Biochemist: What surface does the binder cover on this ESAT-6-like protein from Paenibacillus?

Target: MTKIKINPEQLDEAAARFLACSQSNLDMAVELKAIIDGMSGEWEGVTRERFYQSYTGSHEQLQSVSETLKMIGEELKAISGRFRSADESS

Starting binder: SILEEIEIELEELLEEVKGSPTLEKLVKVKIRIVEKLKEAGASDEEEKKFSNVFEPQMKAIREII

Folding the sequences together gives this model.
Amino acid sequence: MTKIKINPEQLDEAAARFLACSQSNLDMAVELKAIIDGMSGEWEGVTRERFYQSYTGSHEQLQSVSETLKMIGEELKAISGRFRSADESS
Amino acid sequence: SILEEIEIELEELLEEVKGSPTLEKLVKVKIRIVEKLKEAGASDEEEKKFSNVFEPQMKAIREII
């Protein structure tokens, strides 16, 4: 390990991308559900019920992954801040 | 179909994120959702709405990798 490739600006950019992805995923879950709800007049009741039962698990998984992405983004920001503090003070 | 094209893009993205368990799970969940949407019998207009939902998310994932 002859090089350390840690750059606070790159960490901040990576953090922003994870946080944006987290929010985009939550927005997707909301928008997708809204589109599905609007389809109700075109569906048979039994097929619609099967879909929603199956979709609920996927929706929960989207929320869970979104939280993980947010935690990763927040951790990258914390690491960046610690590197910036080490550089600026002693 | 529009959803089939999205599924193909998600499968390609799954290979791109290979090695990242969190991103793999995210993409796999989206593929599962697309498969279920294909079974729902959505109209072309509804499939376009779904496409508009999936495109920004795929872009956000690619910006991470």

Structural biologist: A long, largely hydrophobic stretch of helices with polar edges. All structures and binding effects here are computed, not measured.

Biochemist: In the model, does changing binder valine 29 to phenylalanine and isoleucine 33 to tyrosine tighten or loosen the complex?

Structural biologist: It loosens it greatly, leaving no reliable placement. On helix 2, the original pair fits against target residues including Leu62 and Tyr55, where rings may be too bulky.

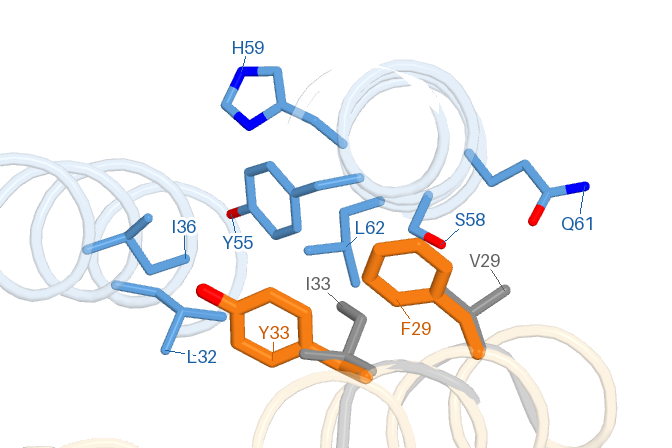
Valine 29 to phenylalanine and isoleucine 33 to tyrosine, overlaid on the earlier pose near Tyr55 and Leu62 (old side chains gray, new orange, target blue). Each close-up shows one of several predicted models, with close polar atoms joined by dashes; only those that persist from model to model count as bonds in the text.

Biochemist: Might glutamate 46 to threonine with isoleucine 64 to valine be expected to bind more poorly?

Structural biologist: No; it should bind better, and becomes the current lead. On helix 3, Thr46 keeps target Met39 and hydrogen-bonds to Glu42, plausibly relieving repulsion between glutamates. Val64 retains target Arg17, Phe18 and Cys21. Neither mutation earns sole credit.

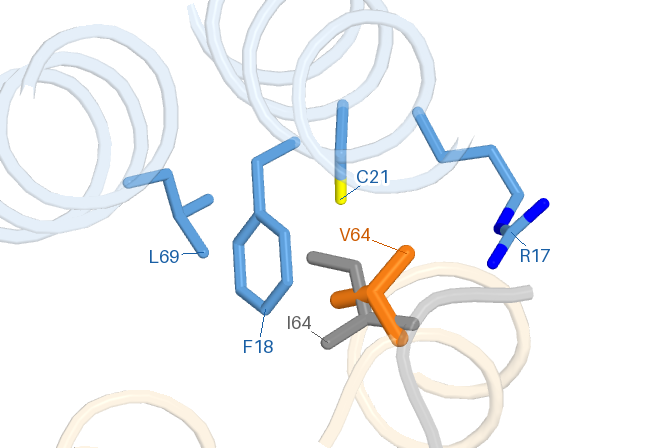
Isoleucine 64 to valine, beside target Arg17, Phe18 and Cys21.

Biochemist: How does predicted affinity respond to leucine 3 to threonine with leucine 26 to tyrosine?

Structural biologist: It falls. On helix 1, Thr3 keeps target Phe83 but loses Ala86. On helix 2, Tyr26 presses against target Met28 and Leu62, which leucine only grazes, but binder Gln57 loses a hydrogen bond to target Asn25.

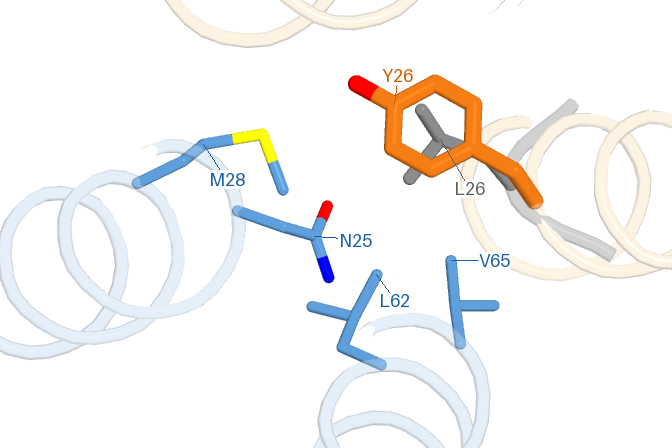
Leucine 26 to tyrosine, near target Met28 and Leu62.

Biochemist: Does glutamine 57 to isoleucine with valine 64 to alanine tighten the modelled complex or loosen it?

Structural biologist: It loosens it sharply, and no dependable pose emerges. Gln57, on helix 3, hydrogen-bonds to target Ser24, Asn25 and the Cys21 backbone, which isoleucine's side chain cannot do. Ala64 probably underfills its site too.

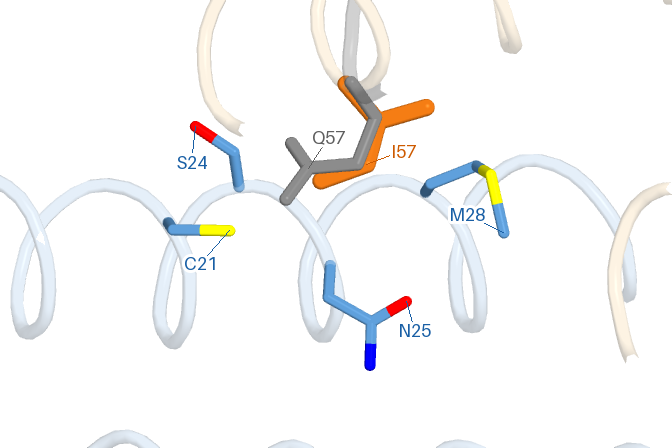
Glutamine 57 to isoleucine, near target Cys21, Ser24 and Asn25.

Biochemist: Should we expect poorer binding from glutamate 7 to leucine with leucine 10 to aspartate?

Structural biologist: Yes, far poorer binding is expected. On helix 1, Glu7 only brushes target Ile4, but Leu10 nestles against Leu11 and Ile79. Neither replacement holds a contact, perhaps because aspartate's charge repels it from that oily patch.

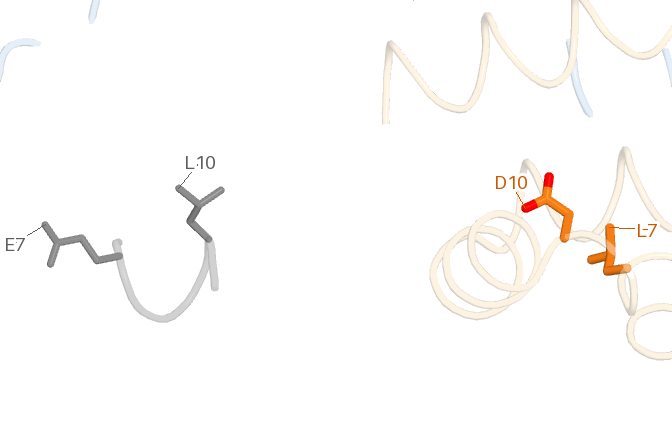
Glutamate 7 to leucine and leucine 10 to aspartate, with the old binder overlaid on the new pose.

Biochemist: Describe the change in predicted affinity from alanine 40 to glutamine with valine 64 to phenylalanine.

Structural biologist: It falls steeply. Gln40, on helix 2, keeps target Trp43 and adds Phe51, while Phe64 loses target Cys21. The binder shifts and loses contacts with target Arg82 and Phe83, possibly displaced by the added bulk.

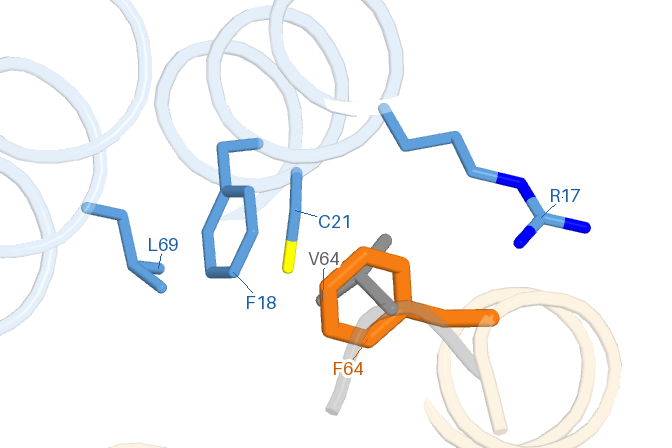
Valine 64 to phenylalanine, beside target Arg17, Phe18 and Cys21.

Biochemist: Is the modelled complex tighter or looser with lysine 36 to glutamate and leucine 37 to lysine?

Structural biologist: Much looser, without a credible pose. Both original helix 2 residues touch target Phe51, and Leu37 also meets Met39 and Trp43. Burying lysine's charge there is probably costly.

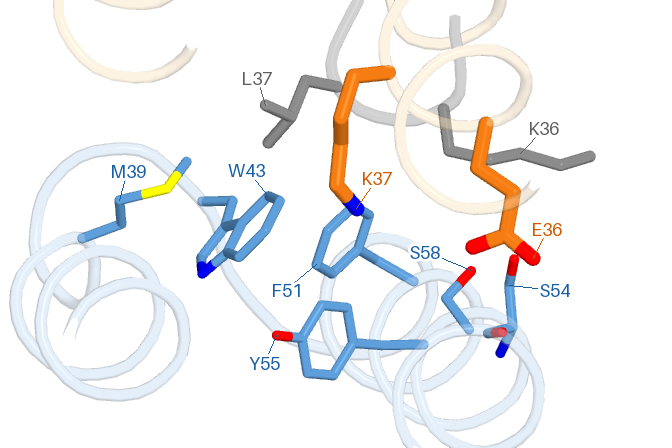
Lysine 36 to glutamate and leucine 37 to lysine, overlaid on the earlier pose near target Met39, Trp43 and Phe51.

Biochemist: Might glutamate 9 to histidine with alanine 60 to leucine bind more poorly?

Structural biologist: No; predicted binding is similar, and the current lead stays. On helix 1, His9 trades a salt bridge with target Arg82 for a hydrogen bond and touches Ile79. On helix 3, Leu60 firms up a faint contact with target Cys21. Gains and losses may cancel.

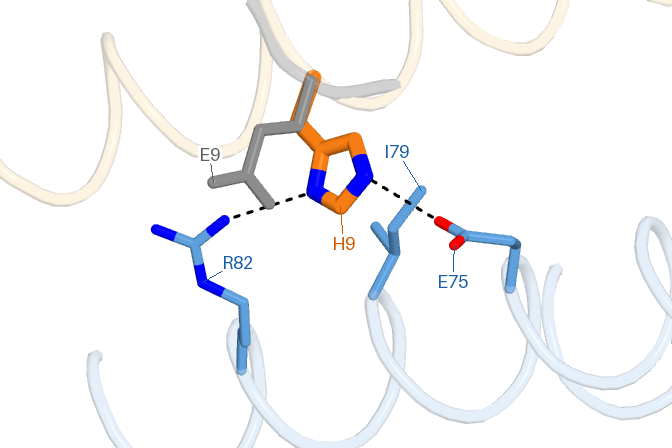
Glutamate 9 to histidine, near target Ile79 and Arg82.

Biochemist: What happens to predicted affinity with threonine 22 to leucine and valine 29 to isoleucine?

Structural biologist: It rises, making this variant the current lead. On helix 2, Leu22 keeps target Val65 and Thr68 and reaches Leu69, while Ile29 keeps target Gln61 and Leu62. Together they probably fill this hydrophobic stretch better.

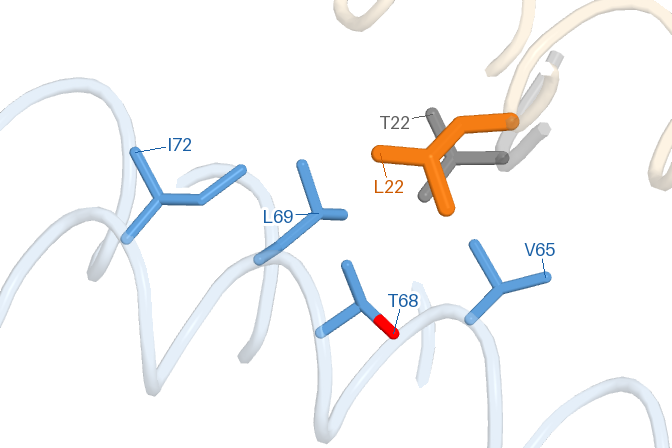
Threonine 22 to leucine, beside target Val65, Thr68 and Leu69.

Biochemist: Does threonine 46 to alanine with phenylalanine 54 to asparagine tighten or loosen the modelled complex?

Structural biologist: It loosens it greatly, and the binder sits differently. Ala46 gives up target Met39 and Glu42, merely skimming Leu32. Phe54, on helix 3, covers target Met28 and Leu32, whereas polar asparagine finds no lasting partner.

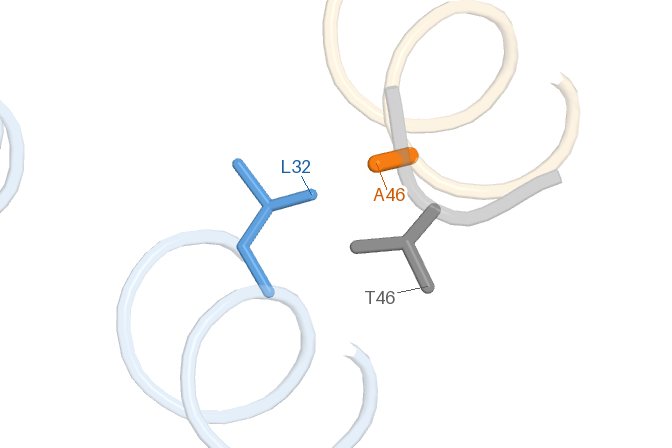
Threonine 46 to alanine near target Leu32, with the old binder overlaid on the new pose.

Biochemist: Would lysine 25 to arginine with lysine 36 to aspartate be expected to bind more poorly?

Structural biologist: Yes, poorer binding is expected. On helix 2, Arg25 keeps target Ser64 and Val65 and adds a hydrogen bond to Thr68; Asp36 keeps target Phe51 and adds one to Ser54. Binder Leu22 loses target Val65, but the contacts don't clearly explain the decline.

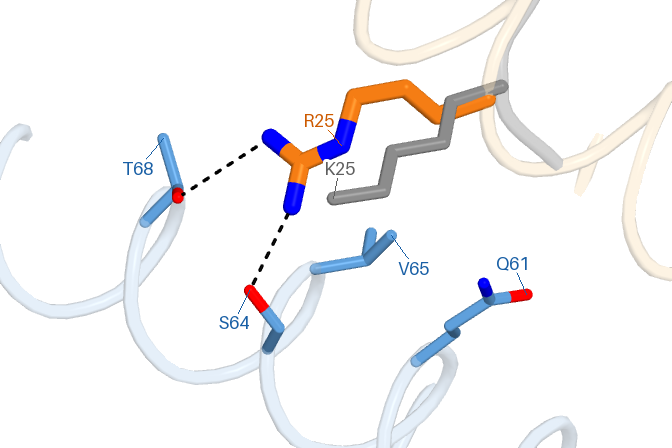
Lysine 25 to arginine, near target Ser64, Val65 and Thr68.

Biochemist: Describe predicted affinity after isoleucine 2 to glutamine with phenylalanine 54 to aspartate.

Structural biologist: It drops sharply, and the binder shifts. Gln2, on helix 1, meets target Ala86 more fully, but Asp54 abandons target Met28 and Leu32. As with asparagine, a small polar group seems a poor substitute for the ring.

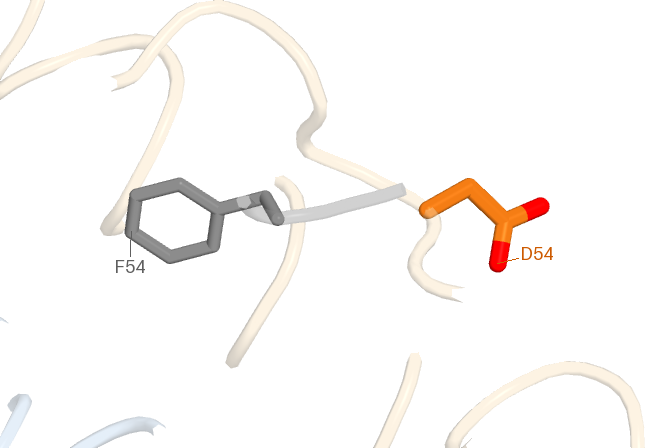
Phenylalanine 54 to aspartate, with the old binder overlaid on the new pose.

Biochemist: In the model, does leucine 22 to asparagine with alanine 40 to valine tighten or loosen things?

Structural biologist: The complex loosens drastically, with no trustworthy arrangement. Asparagine probably suits target Val65 and Leu69 less than leucine does, and valine may crowd target Trp43, where alanine fits.

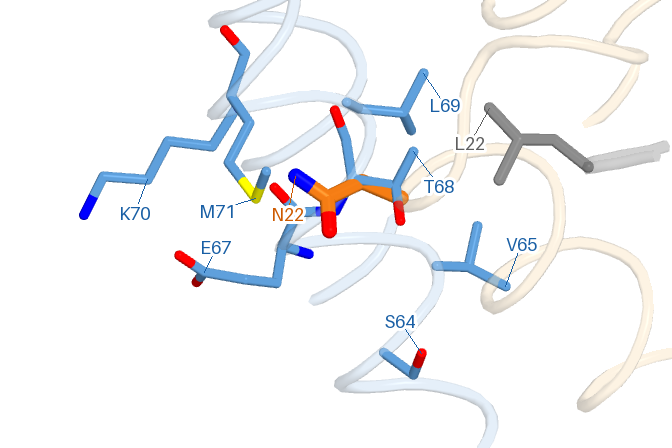
Leucine 22 to asparagine, overlaid on the earlier pose near target Val65, Thr68 and Leu69.

Biochemist: Might isoleucine 2 to methionine with phenylalanine 50 to tyrosine bind more poorly?

Structural biologist: Yes, much poorer binding is predicted, with no convincing placement. Ile2 hardly reaches target Ala86, whereas Phe50, on helix 3, rests against target Leu32 and Ile36. Tyrosine's hydroxyl may be unwelcome there.

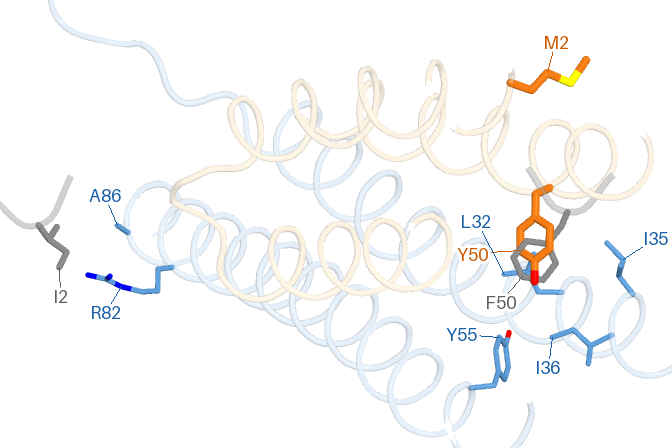
Isoleucine 2 to methionine and phenylalanine 50 to tyrosine, overlaid on the earlier pose near target Ala86, Leu32 and Ile36.

Biochemist: How does predicted affinity change with leucine 14 to arginine and glutamate 16 to lysine?

Structural biologist: It holds steady, so the current lead remains. Neither original helix 1 residue engages the target consistently. Arg14 reaches target Met1 and Lys16 forms a salt bridge with Glu75, but such peripheral contacts may add little.

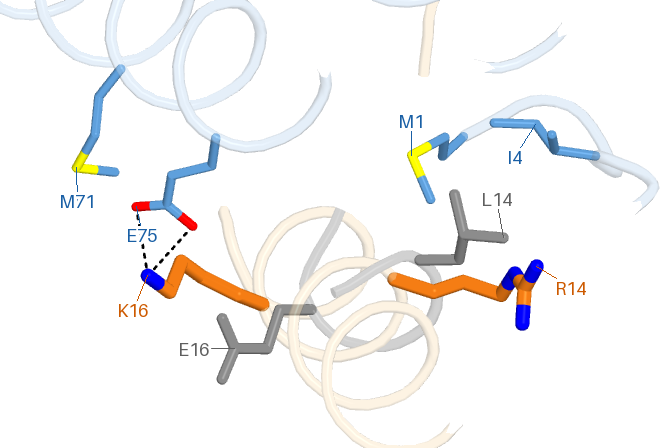
Leucine 14 to arginine and glutamate 16 to lysine, near target Met1 and Glu75.

Biochemist: Does leucine 22 to asparagine with phenylalanine 50 to leucine tighten or loosen the predicted complex?

Structural biologist: It loosens it substantially, and the binder moves. Asn22 loses target Leu69 and only grazes Val65, Thr68 and Ile72. Leu50 touches target Ile35 instead of Leu32 and Ile36. Both changes plausibly weaken hydrophobic packing.

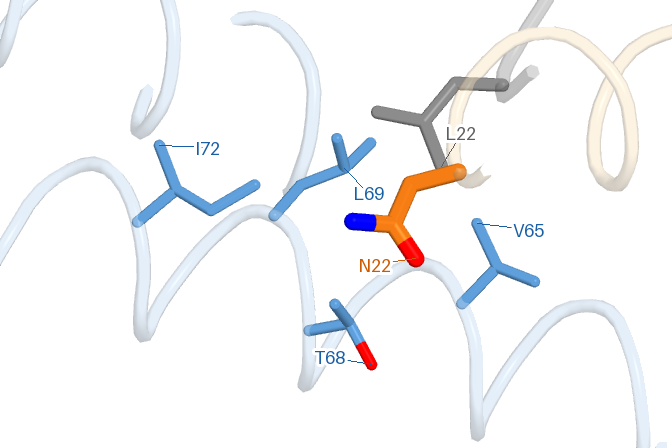
Leucine 22 to asparagine, near target Val65, Thr68 and Ile72.

Biochemist: Is poorer binding expected from isoleucine 6 to methionine with leucine 22 to glutamine?

Structural biologist: Yes, far poorer binding is expected, in a shifted pose. On helix 1, Met6 loses isoleucine's hold on target Arg82 and Phe83. Gln22 keeps only target Thr68, again suggesting that an amide suits this spot poorly.

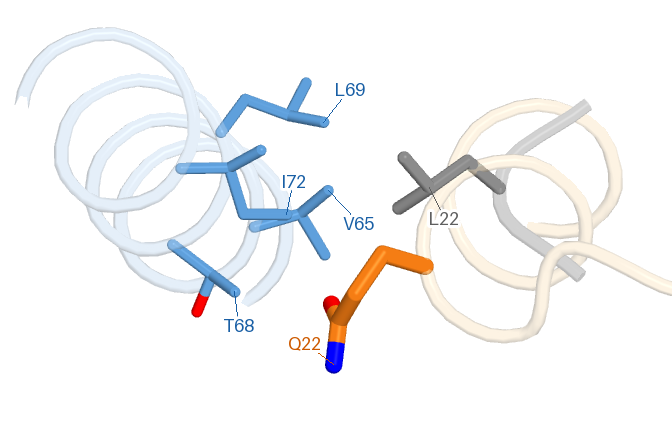
Leucine 22 to glutamine, near target Val65, Thr68 and Leu69.

Biochemist: Describe the change in predicted affinity from alanine 42 to leucine with lysine 49 to valine.

Structural biologist: It falls steeply, with no reliable pose. Ala42, in a loop, lightly touches target Met39 and Glu42, while Lys49, on helix 3, lies against target Ile35. These modest contacts don't explain so large a loss.

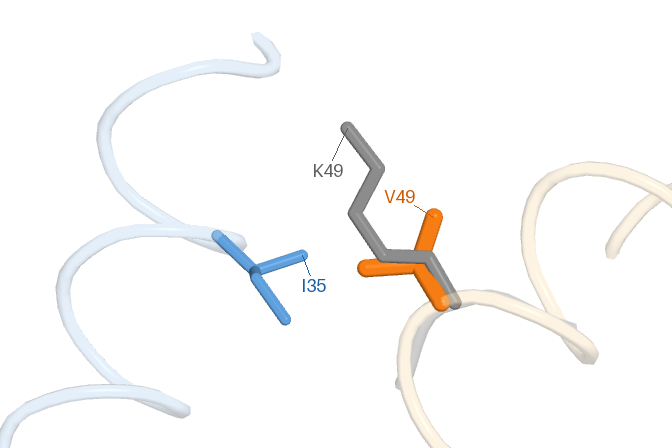
Lysine 49 to valine, overlaid on the earlier pose beside target Ile35.

Biochemist: Which design comes out best overall?

Structural biologist: The one carrying threonine 22 to leucine, valine 29 to isoleucine, glutamate 46 to threonine and isoleucine 64 to valine. It is predicted to bind far better than the start, with a confidently modelled interface.

Final binder: SILEEIEIELEELLEEVKGSPLLEKLVKIKIRIVEKLKEAGASDETEKKFSNVFEPQMKAIREVI

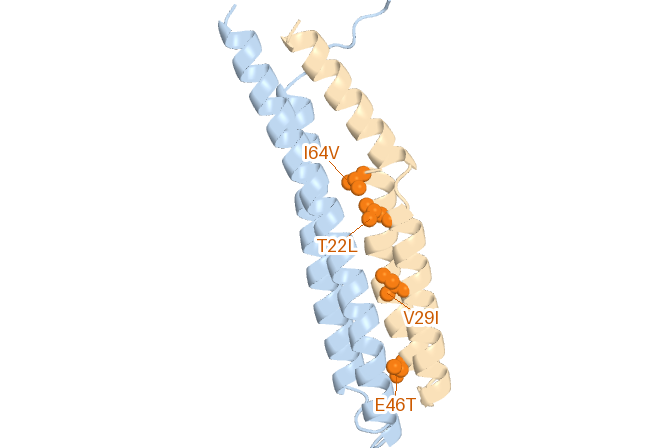
The final complex, with the target pale blue, the binder pale orange and mutated side chains as orange spheres.

Biochemist: What does this target want from a binder?

Structural biologist: Mutations come in pairs, so individual preferences are inferences. The predictions favor aliphatic binder residues along helices 1 and 2: Ile6 against target Phe83, Leu10 against Ile79, Leu22 against Val65 and Leu69, Ile29 against Leu62, Ile33 against Tyr55, and Leu37 against Phe51. On helix 3, they favor Phe50 and Phe54 over target Leu32, and compact Val64 by target Phe18. Polar residues belong where they have partners: binder Gln57 with target Ser24 and Asn25, and neutral Thr46 with target Glu42.

They argue against charges at binder positions 10, 37 and 54, amides at 22 and 54, rings at 29, 33 and 64, enlarging Ala40 and replacing Phe50. Extra polar contacts at the rim do not by themselves bring better predicted binding.